User: The target is a bacterial RNA-binding protein, and the binder is an antibody Fv.

Target sequence: MKHFTLESNMRASIGGAFYPSGYSMVMFPSADDADRIGHRLIENGVSGDEVYLIDAETVLREISPTVSDSDNPLPSAGTDAATVRAYTKLAREGHTGLLVKTKDEAAANQMMELVRTVPYSIAQRYRTLVIEDL

Starting design: VH: QITLKESGPTLVKPTQTLTLTCTFSGFSSIFDNRDDSWIRQPPGKALEWLALIDYDGDKYNNPSLKSRLTVTKDTSKNQVVLTMTNMDPVDTATYYCARSTTKFTFLYWGQGTLVTVSS VL: DIQMTQSPSSLSTSVGDRVTITCRASQGIGDDLAWYQQKPGKAPKLLIYEADYLRSGVASRFSGSGSGTDFTFTISSLQPEDVATYFCQQDYGNSATFGQGTKLEIK

Computed backbone of the complex, before any changes:
């Protein structure tokens, strides 16, 4: 698995919010579960260069600042900002993220077959113009 | 069940070209980020990585053998082919194909085929 | 061009004993190291990757540790089926190199 670094292709063209198009993002209460699911994906054929383990500190350091007022009880408009705010809240509760390249619906569904074997709080697929709840 | 199988000649004369084919079966098409390698092992000696072809078709060769090696991939047949020119008796080894999802983390191996190079 | 040096080259010990094999890289490779088991006449089997991550389905008595240049492979309690040759392999850069192997026997 890769160390997460926020890259320019993971930000929206307008506003710069975290928007990893072509990826799916899952938040897990357990860091050990996130790590195990990421490695199971690799062992089932996902490239290790396309799976990121994102601990709570890294979510707060690199993802949360991509939107203004991520802690504000009156959040900015837009799905991008609301999604980052949800990740921020979960990271403050100690959740670990797993970011996986999922180029189509079939890849996202196969990822979710493994994810559903452990507790998770949110799973979303980033498409060019829409974030899908998984 | 995931399997890899090497096929090709078991006896080759010096100077001849060796062609080996690896056939893959039992792999899901849903995750297609797969890298395929050829690795050899002379009797009683260490493993030596020869070549890799990645999912995108990019190729990596062992620098010590680079001019002798060609690796190609036929995704419609689930096959990877190694061509190795100018064979010599020192090239006598068991030849394995292997598949990884990270460039050199070899998760799956074929059973191997012994290739003997002699007159 | 990264050289991998294993120690010892062979080891004979008893069922239930702790086994330790070391691997040294000629330059820093982070955690880009794998450990393989090979039985006579068989292909290698991946046991550990990322230096310390146990492959799914591999017995928990196998473990790995280390980073940079110095790596250790451990069998906590040797079993009869563990008789094999063990190899380290670097997964750094654009080539793969294997250690020369450690032959493990039961006395």
């Amino acid at each position: 698995m890769k160390h997460f670094t926020l890259e320019s292709n993971m930000r929206a063209s307008i506003g710069g919010a975290f928007y990893p198009s072509g990826y799916s993002m899952v938040m897990f209460p357990s860091a050990d579960d996130a790590d195990r699911i990421g490695h199971r994906l690799i062992e089932n054929g996902v490239s290790g260069d396309e799976v990121y383990l994102i601990d709570a500190e890294t979510v707060l350091r690199e993802i949360s600042p991509t939107v203004s007022d991520s802690d504000n009880p009156l959040p900015s408009a837009g799905t991008d900002a609301a999604t980052v705010r949800a990740y921020t809240k979960l990271a403050r509760e100690g959740h670990t993220g797993l970011l996986v390249k999922t180029k189509d619906e079939a890849a996202a569904n196969q990822m979710m077959e493994l994810v559903r074997t452990v507790p998770y709080s949110i799973a979303q697929r980033y498409r060019t113009l829409v974030i899908e709840d998984l | 069940q995931i399997t890899l199988k090497e096929s090709g000649p078991t006896l080759v004369k010096p100077t001849q070209t060796l062609t080996l084919t690896c056939t893959f079966s039992g792999f899901s098409s849903i995750f297609d980020n797969r890298d395929d390698s050829w690795i050899r092992q002379p009797p009683g000696k260490a493993l030596e990585w020869l070549a890799l072809i990645d999912y995108d078709g990019d190729k990596y060769n062992n620098p010590s053998l680079k001019s002798r090696l060609t690796v190609t991939k036929d995704t419609s047949k689930n096959q990877v082919v190694l061509t190795m020119t100018n064979m010599d008796p020192v090239d006598t080894a068991t030849y394995y194909c292997a598949r990884s999802t990270t460039k050199f983390t070899f998760l799956y191996w074929g059973q191997g085929t012994l290739v003997t190079v002699s007159s | 061009d990264i050289q991998m040096t294993q120690s010892p080259s062979s080891l004979s010990t008893s069922v239930g004993d702790r086994v330790t094999i070391t691997c040294r890289a000629s330059q820093g490779i982070g955690d880009d190291l794998a450990w393989y088991q090979q039985k006579p006449g068989k292909a290698p089997k991946l046991l550990i990757y990322e230096a310390d991550y146990l492959r799914s389905g591999v017995a928990s008595r196998f473990s790995g540790s280390g980073s940079g240049t110095d790596f250790t492979f451990t069998i906590s309690s040797l079993q009869p089926e563990d008789v094999a040759t063990y190899f380290c392999q670097q997964d750094y850069g654009n080539s793969a190199t294997f250690g020369q192997g450690t032959k493990l026997e039961i006395k």

Where is the site?

Model: It spans a helix carrying H39, I42 and E43, the following loop from G45 to E50, and a patch from K103 to Q110. Numbering runs sequentially along each chain rather than by an antibody scheme, and residues without a chain label are the target's. All structures and outcomes here come from computed predictions, not measured affinities.

User: What happens with heavy-chain S28P, I30L and N33W plus light-chain Y53H?

Model: Heavy-chain S28 grazes Q110, heavy-chain I30 rests against A106, A107 and Q110, and heavy-chain N33 touches S47 and hydrogen-bonds to target E50. Light-chain Y53 lies against H39. Predicted affinity falls. Proline has no lasting contact, leucine loses A107, and histidine adds a hydrogen bond to H39. Tryptophan spreads across V46, S47, E50 and K101 without the old hydrogen bond. No single substitution can be blamed.

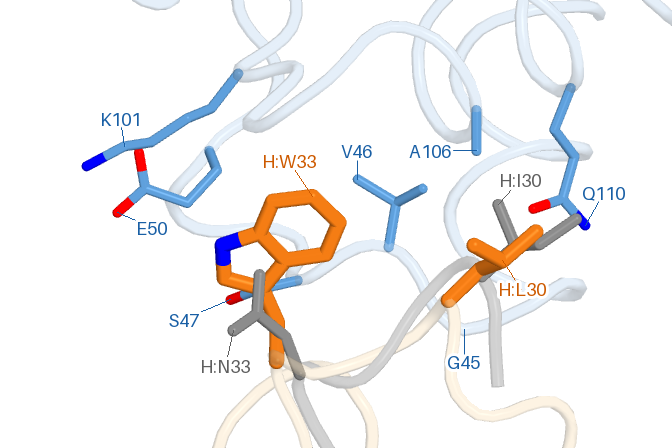
Heavy-chain N33W and I30L near S47, E50 and Q110, with old side chains gray, new ones orange and target residues blue. In every panel, a dashed line is a polar contact in that particular model; the discussion ignores those that don't recur across predictions.

User: And heavy-chain L107F with light-chain Y53L?

Model: The original leucine contacts E43, and the tyrosine H39. This variant scores far below the incumbent, still the starting design. It cannot be placed reliably on the target, so contacts offer no explanation.

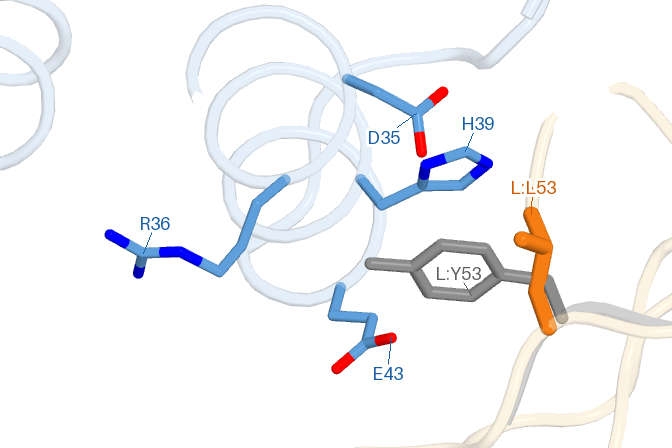
Light-chain Y53L near H39 and E43, with the variant laid onto the earlier design's pose.

User: What about heavy-chain I30L alone?

Model: Isoleucine covers A106, A107 and Q110. Predicted affinity holds about level, so the incumbent stays. Leucine keeps only Q110 but adds a hydrogen bond to it through its own backbone, which may offset the lost packing.

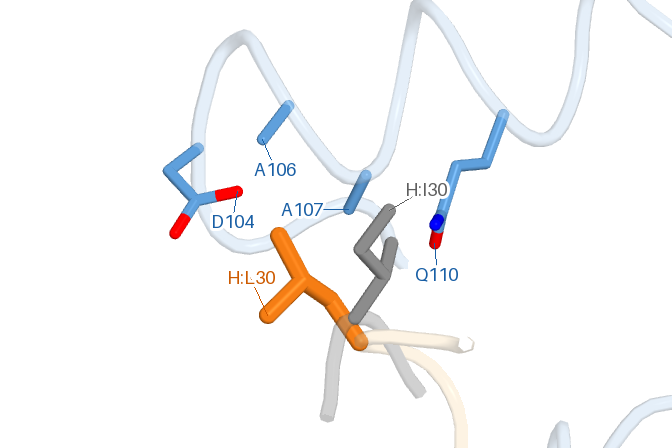
Heavy-chain I30L beside A106, A107 and Q110.

User: How does heavy-chain F31M with light-chain E50Q fare?

Model: The phenylalanine nestles among L41, G45, V46, A107 and Q110, while the glutamate hydrogen-bonds to H39 and the M1 backbone. Predicted affinity falls sharply, and no dependable arrangement emerges. Losing a ring that bridges both helices is a plausible cause, but so is losing the glutamate's charge.

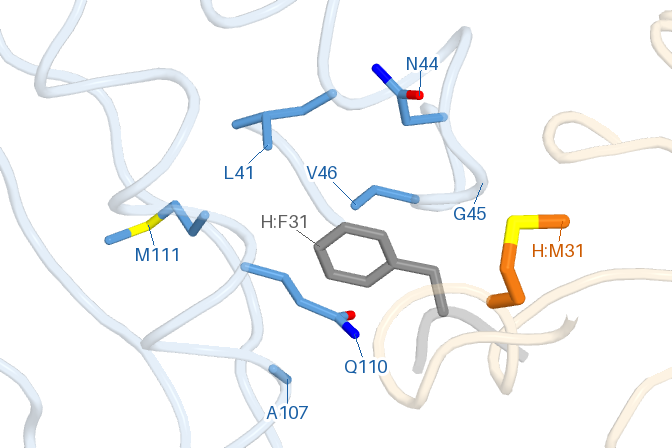
Heavy-chain F31M among L41, V46, A107 and Q110.

User: And heavy-chain I30L with heavy-chain T101I?

Model: The old isoleucine meets A106, A107 and Q110; the threonine touches G45 and hydrogen-bonds to the I42 backbone. The variant scores below the incumbent. Leucine only skims A107 and Q110, and heavy-chain F31 loses L41. Heavy-chain I101 contacts I42 and pairs backbones with G48. Since the leucine alone is neutral, the missing threonine hydroxyl is the likelier cost.

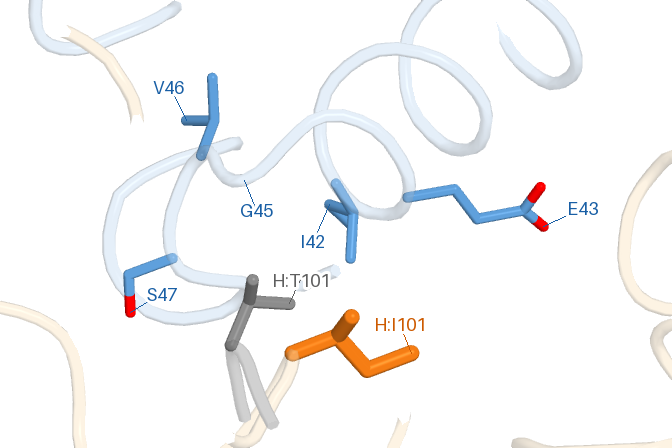
Heavy-chain T101I near I42, G45 and V46.

User: What does heavy-chain Y108W do?

Model: The tyrosine hydrogen-bonds to the E43 backbone. Predicted affinity rises, making this variant the incumbent. Tryptophan lies against E43 instead, while heavy-chain F31 loses L41. In this setting, the broader ring's packing apparently outweighs those losses.

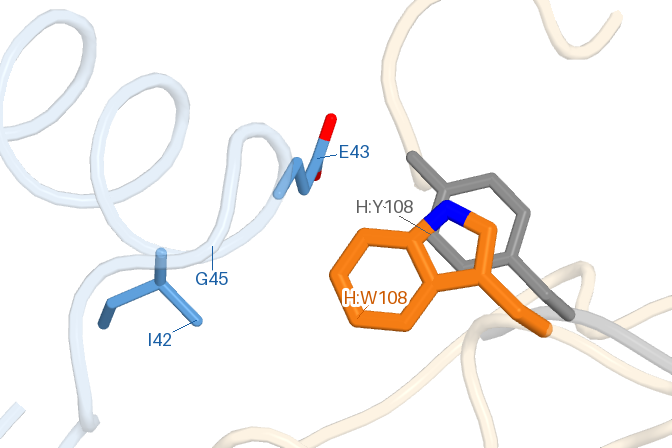
Heavy-chain Y108W beside I42, E43 and G45.

User: What about heavy-chain D32N with light-chain Y53E?

Model: The aspartate forms a salt bridge with K103, and the tyrosine leans on H39. The pair scores far below the incumbent. Asparagine retains only a hydrogen bond to K103. Glutamate touches and hydrogen-bonds to H39, but brings its negative charge close to D35. The lost bridge, the repulsion or both probably account for the fall.

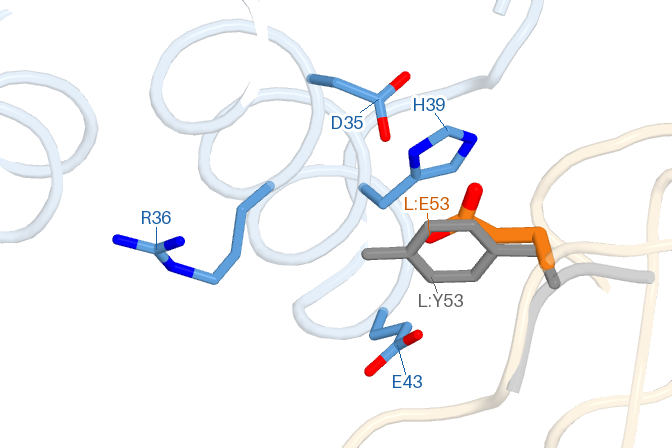
Light-chain Y53E near D35, R36 and H39.

User: And heavy-chain I30V?

Model: Isoleucine sits against A106, A107 and Q110. Predicted affinity is essentially unchanged, and the incumbent remains. Valine reaches the same residues, suggesting that isoleucine's extra carbon adds little.

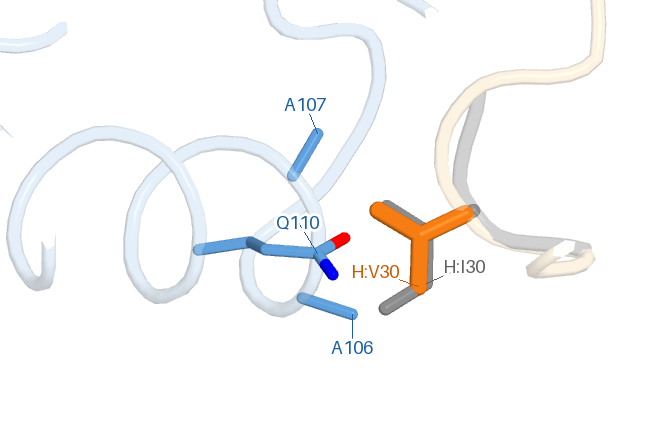
Heavy-chain I30V facing A106, A107 and Q110.

User: How about heavy-chain R34S and L107T?

Model: The arginine brushes N44 and G45, and the leucine contacts E43. Predicted affinity falls steeply. The modelled placement is too uncertain to reveal new contacts or a cause.

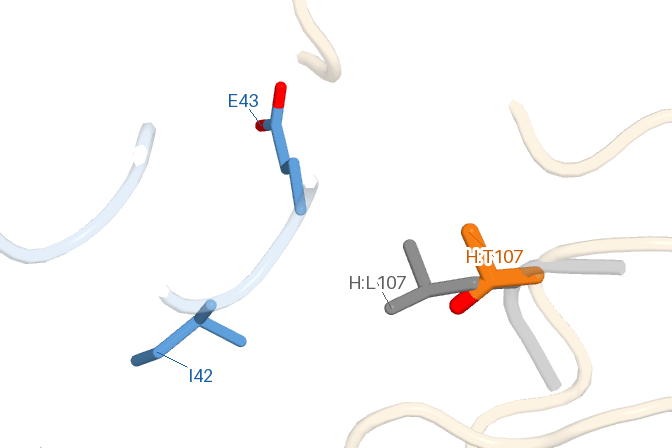
Heavy-chain L107T beside I42 and E43.

User: What comes of heavy-chain I30V, R34W, Y55K and L107F?

Model: Beforehand, isoleucine meets A106, A107 and Q110, arginine grazes N44 and G45, tyrosine has no stable partner, and leucine touches E43. This variant scores above the incumbent and replaces it. Valine preserves the old contacts, tryptophan settles against G45, lysine touches S47 and forms a salt bridge with D49, and phenylalanine covers both I42 and E43. Heavy-chain T101 loses a backbone hydrogen bond to S47. Added aromatic packing and the charge pair may explain the gain, though their shares cannot be separated.

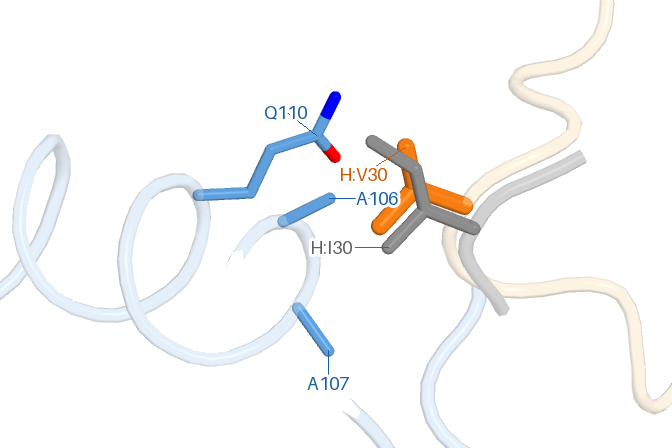
Heavy-chain I30V with A106, A107 and Q110.

User: And heavy-chain N33G and W108Y?

Model: The asparagine hydrogen-bonds to target E50, and the tryptophan rests on E43. Predicted affinity rises, and both substitutions carry forward. Glycine makes a backbone-to-backbone hydrogen bond with G45, while the restored tyrosine only skims E43. Heavy-chain F31 regains L41 and heavy-chain W34 adds N44, although heavy-chain K55 loses its salt bridge. Glycine may let the loop fit more closely, but its effect is not isolated.

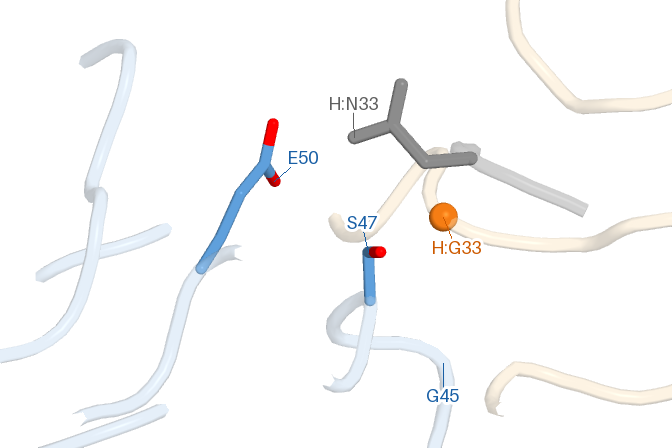
Heavy-chain N33G near target G45, S47 and E50.

User: What does light-chain S56D change?

Model: The serine hydrogen-bonds to E43 through both backbone and side chain. The variant scores about level with the incumbent and is not adopted. Aspartate keeps the backbone bond and forms a salt bridge with R40, but sits near the negative E43. Attraction and repulsion plausibly cancel.

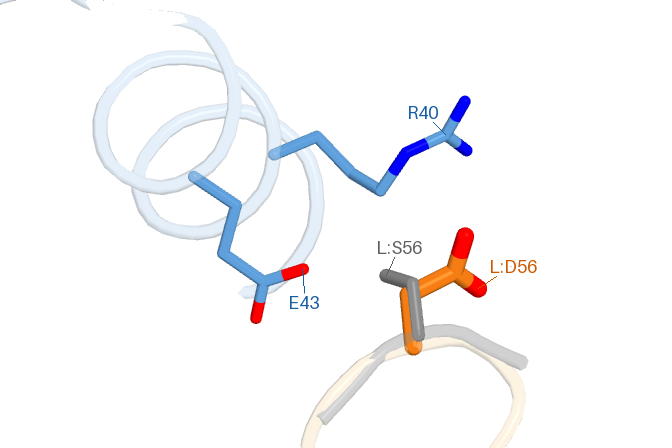
Light-chain S56D beside R40 and E43.

User: What about heavy-chain V30I, W34E and T101V with light-chain G30S?

Model: The old valine contacts A106, A107 and Q110, and the tryptophan N44 and G45. The threonine touches I42, G45 and V46 and hydrogen-bonds to the I42 and G48 backbones; the glycine has no regular contact. There is a large fall in predicted affinity. Isoleucine keeps the same partners, while glutamate and serine hold none. Heavy-chain V101 retains only packing against I42 and G45. Heavy-chain Y108 and light-chain E50 gain hydrogen bonds to the E43 and M1 backbones respectively, but these seem unable to make up for the lost ring and hydroxyl.

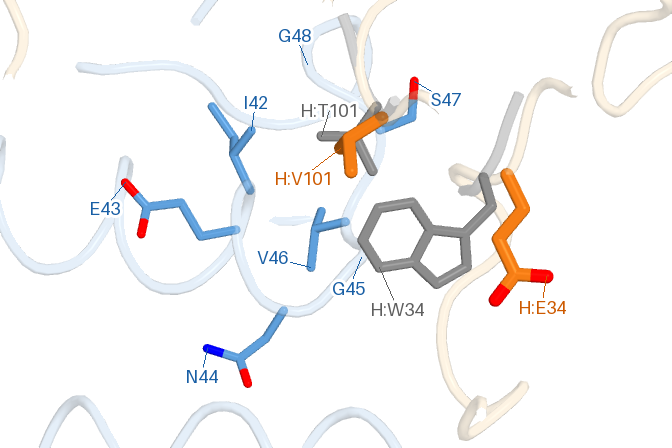
Heavy-chain T101V and W34E along the target from I42 to G48.

User: And heavy-chain F31L and Y108R?

Model: The phenylalanine contacts L41, G45, V46, A107 and Q110, while the tyrosine brushes E43. This variant scores below the incumbent. Leucine keeps all but L41, and arginine hydrogen-bonds to N44. Heavy-chain S29 and V30 gain hydrogen bonds to Q110, while light-chain E50 loses its packing against H39. Leucine's shorter reach may matter, though the arginine could also contribute.

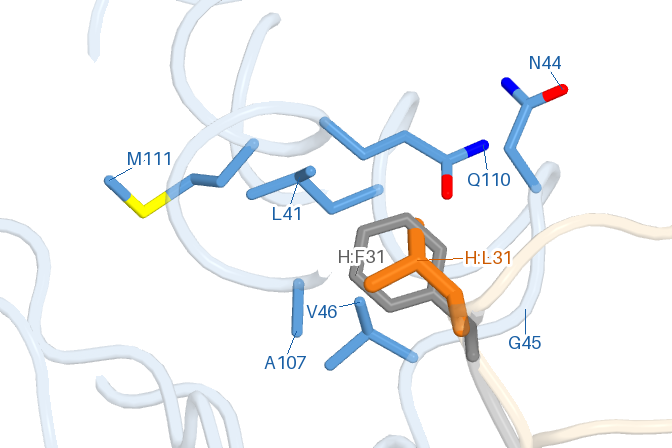
Heavy-chain F31L among L41, V46, A107 and Q110.

User: How do heavy-chain G33S, W34M, T102I and Y108F fare?

Model: The glycine pairs backbones with G45, and the tryptophan covers N44 and G45. The threonine lightly touches I42 and G48, as the tyrosine does E43. Predicted affinity falls. Serine touches S47 and hydrogen-bonds to target E50, methionine finds no lasting partner, isoleucine meets I42, and phenylalanine grazes E43. Heavy-chain T101 adds S47, but heavy-chain F107 loses I42 and light-chain E50 its packing against H39. A looser fit around G45 is one possible reason.

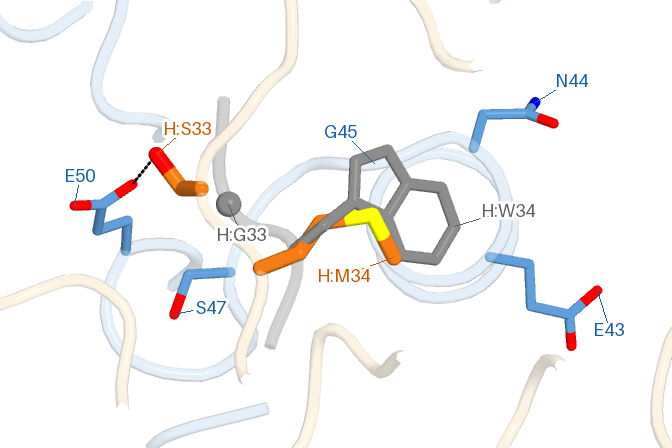
Heavy-chain G33S and W34M near target N44, G45, S47 and E50.

User: Which design is best overall?

Model: The one carrying heavy-chain I30V, N33G, R34W, Y55K and L107F, with the light chain unchanged. It scores far above the start, and its interface is confidently predicted.

Final design: VH: QITLKESGPTLVKPTQTLTLTCTFSGFSSVFDGWDDSWIRQPPGKALEWLALIDKDGDKYNNPSLKSRLTVTKDTSKNQVVLTMTNMDPVDTATYYCARSTTKFTFFYWGQGTLVTVSS VL: DIQMTQSPSSLSTSVGDRVTITCRASQGIGDDLAWYQQKPGKAPKLLIYEADYLRSGVASRFSGSGSGTDFTFTISSLQPEDVATYFCQQDYGNSATFGQGTKLEIK

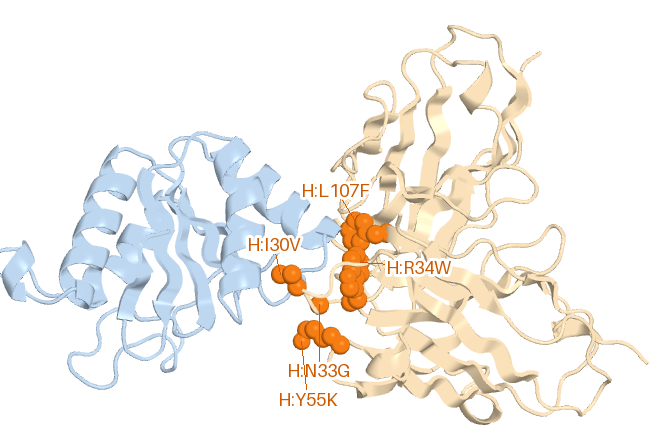
The whole final complex, with the target pale blue, the binder pale orange and side chains that differ from the start as orange spheres.

User: What does this target want from a binder?

Model: The predictions favor aromatic packing and backbone hydrogen bonds around the stretch from L41 to G48. Heavy-chain F31 bridges the helices, heavy-chain W34 covers N44 and G45, and heavy-chain F107 covers I42 and E43. Small residues supply the hydrogen bonds: heavy-chain G33 to G45, and heavy-chain T101 to I42 and G48.

Around that core, they favor acidic heavy-chain D32 opposite K103, with heavy-chain K55 beside S47. The aromatic light-chain Y49 and Y53 and polar light-chain E50 and S56 together hold H39 and E43. Heavy-chain position 30 accepts valine, isoleucine or leucine, and tyrosine and tryptophan each appear at heavy-chain position 108 in improved variants.

The predictions argue against removing the heavy-chain T101 hydroxyl, replacing the core rings or light-chain Y53, neutralizing heavy-chain D32, or putting an acid near D35. These warnings rest on combined substitutions, so each is tentative. An added acid between R40 and E43 brings no predicted gain.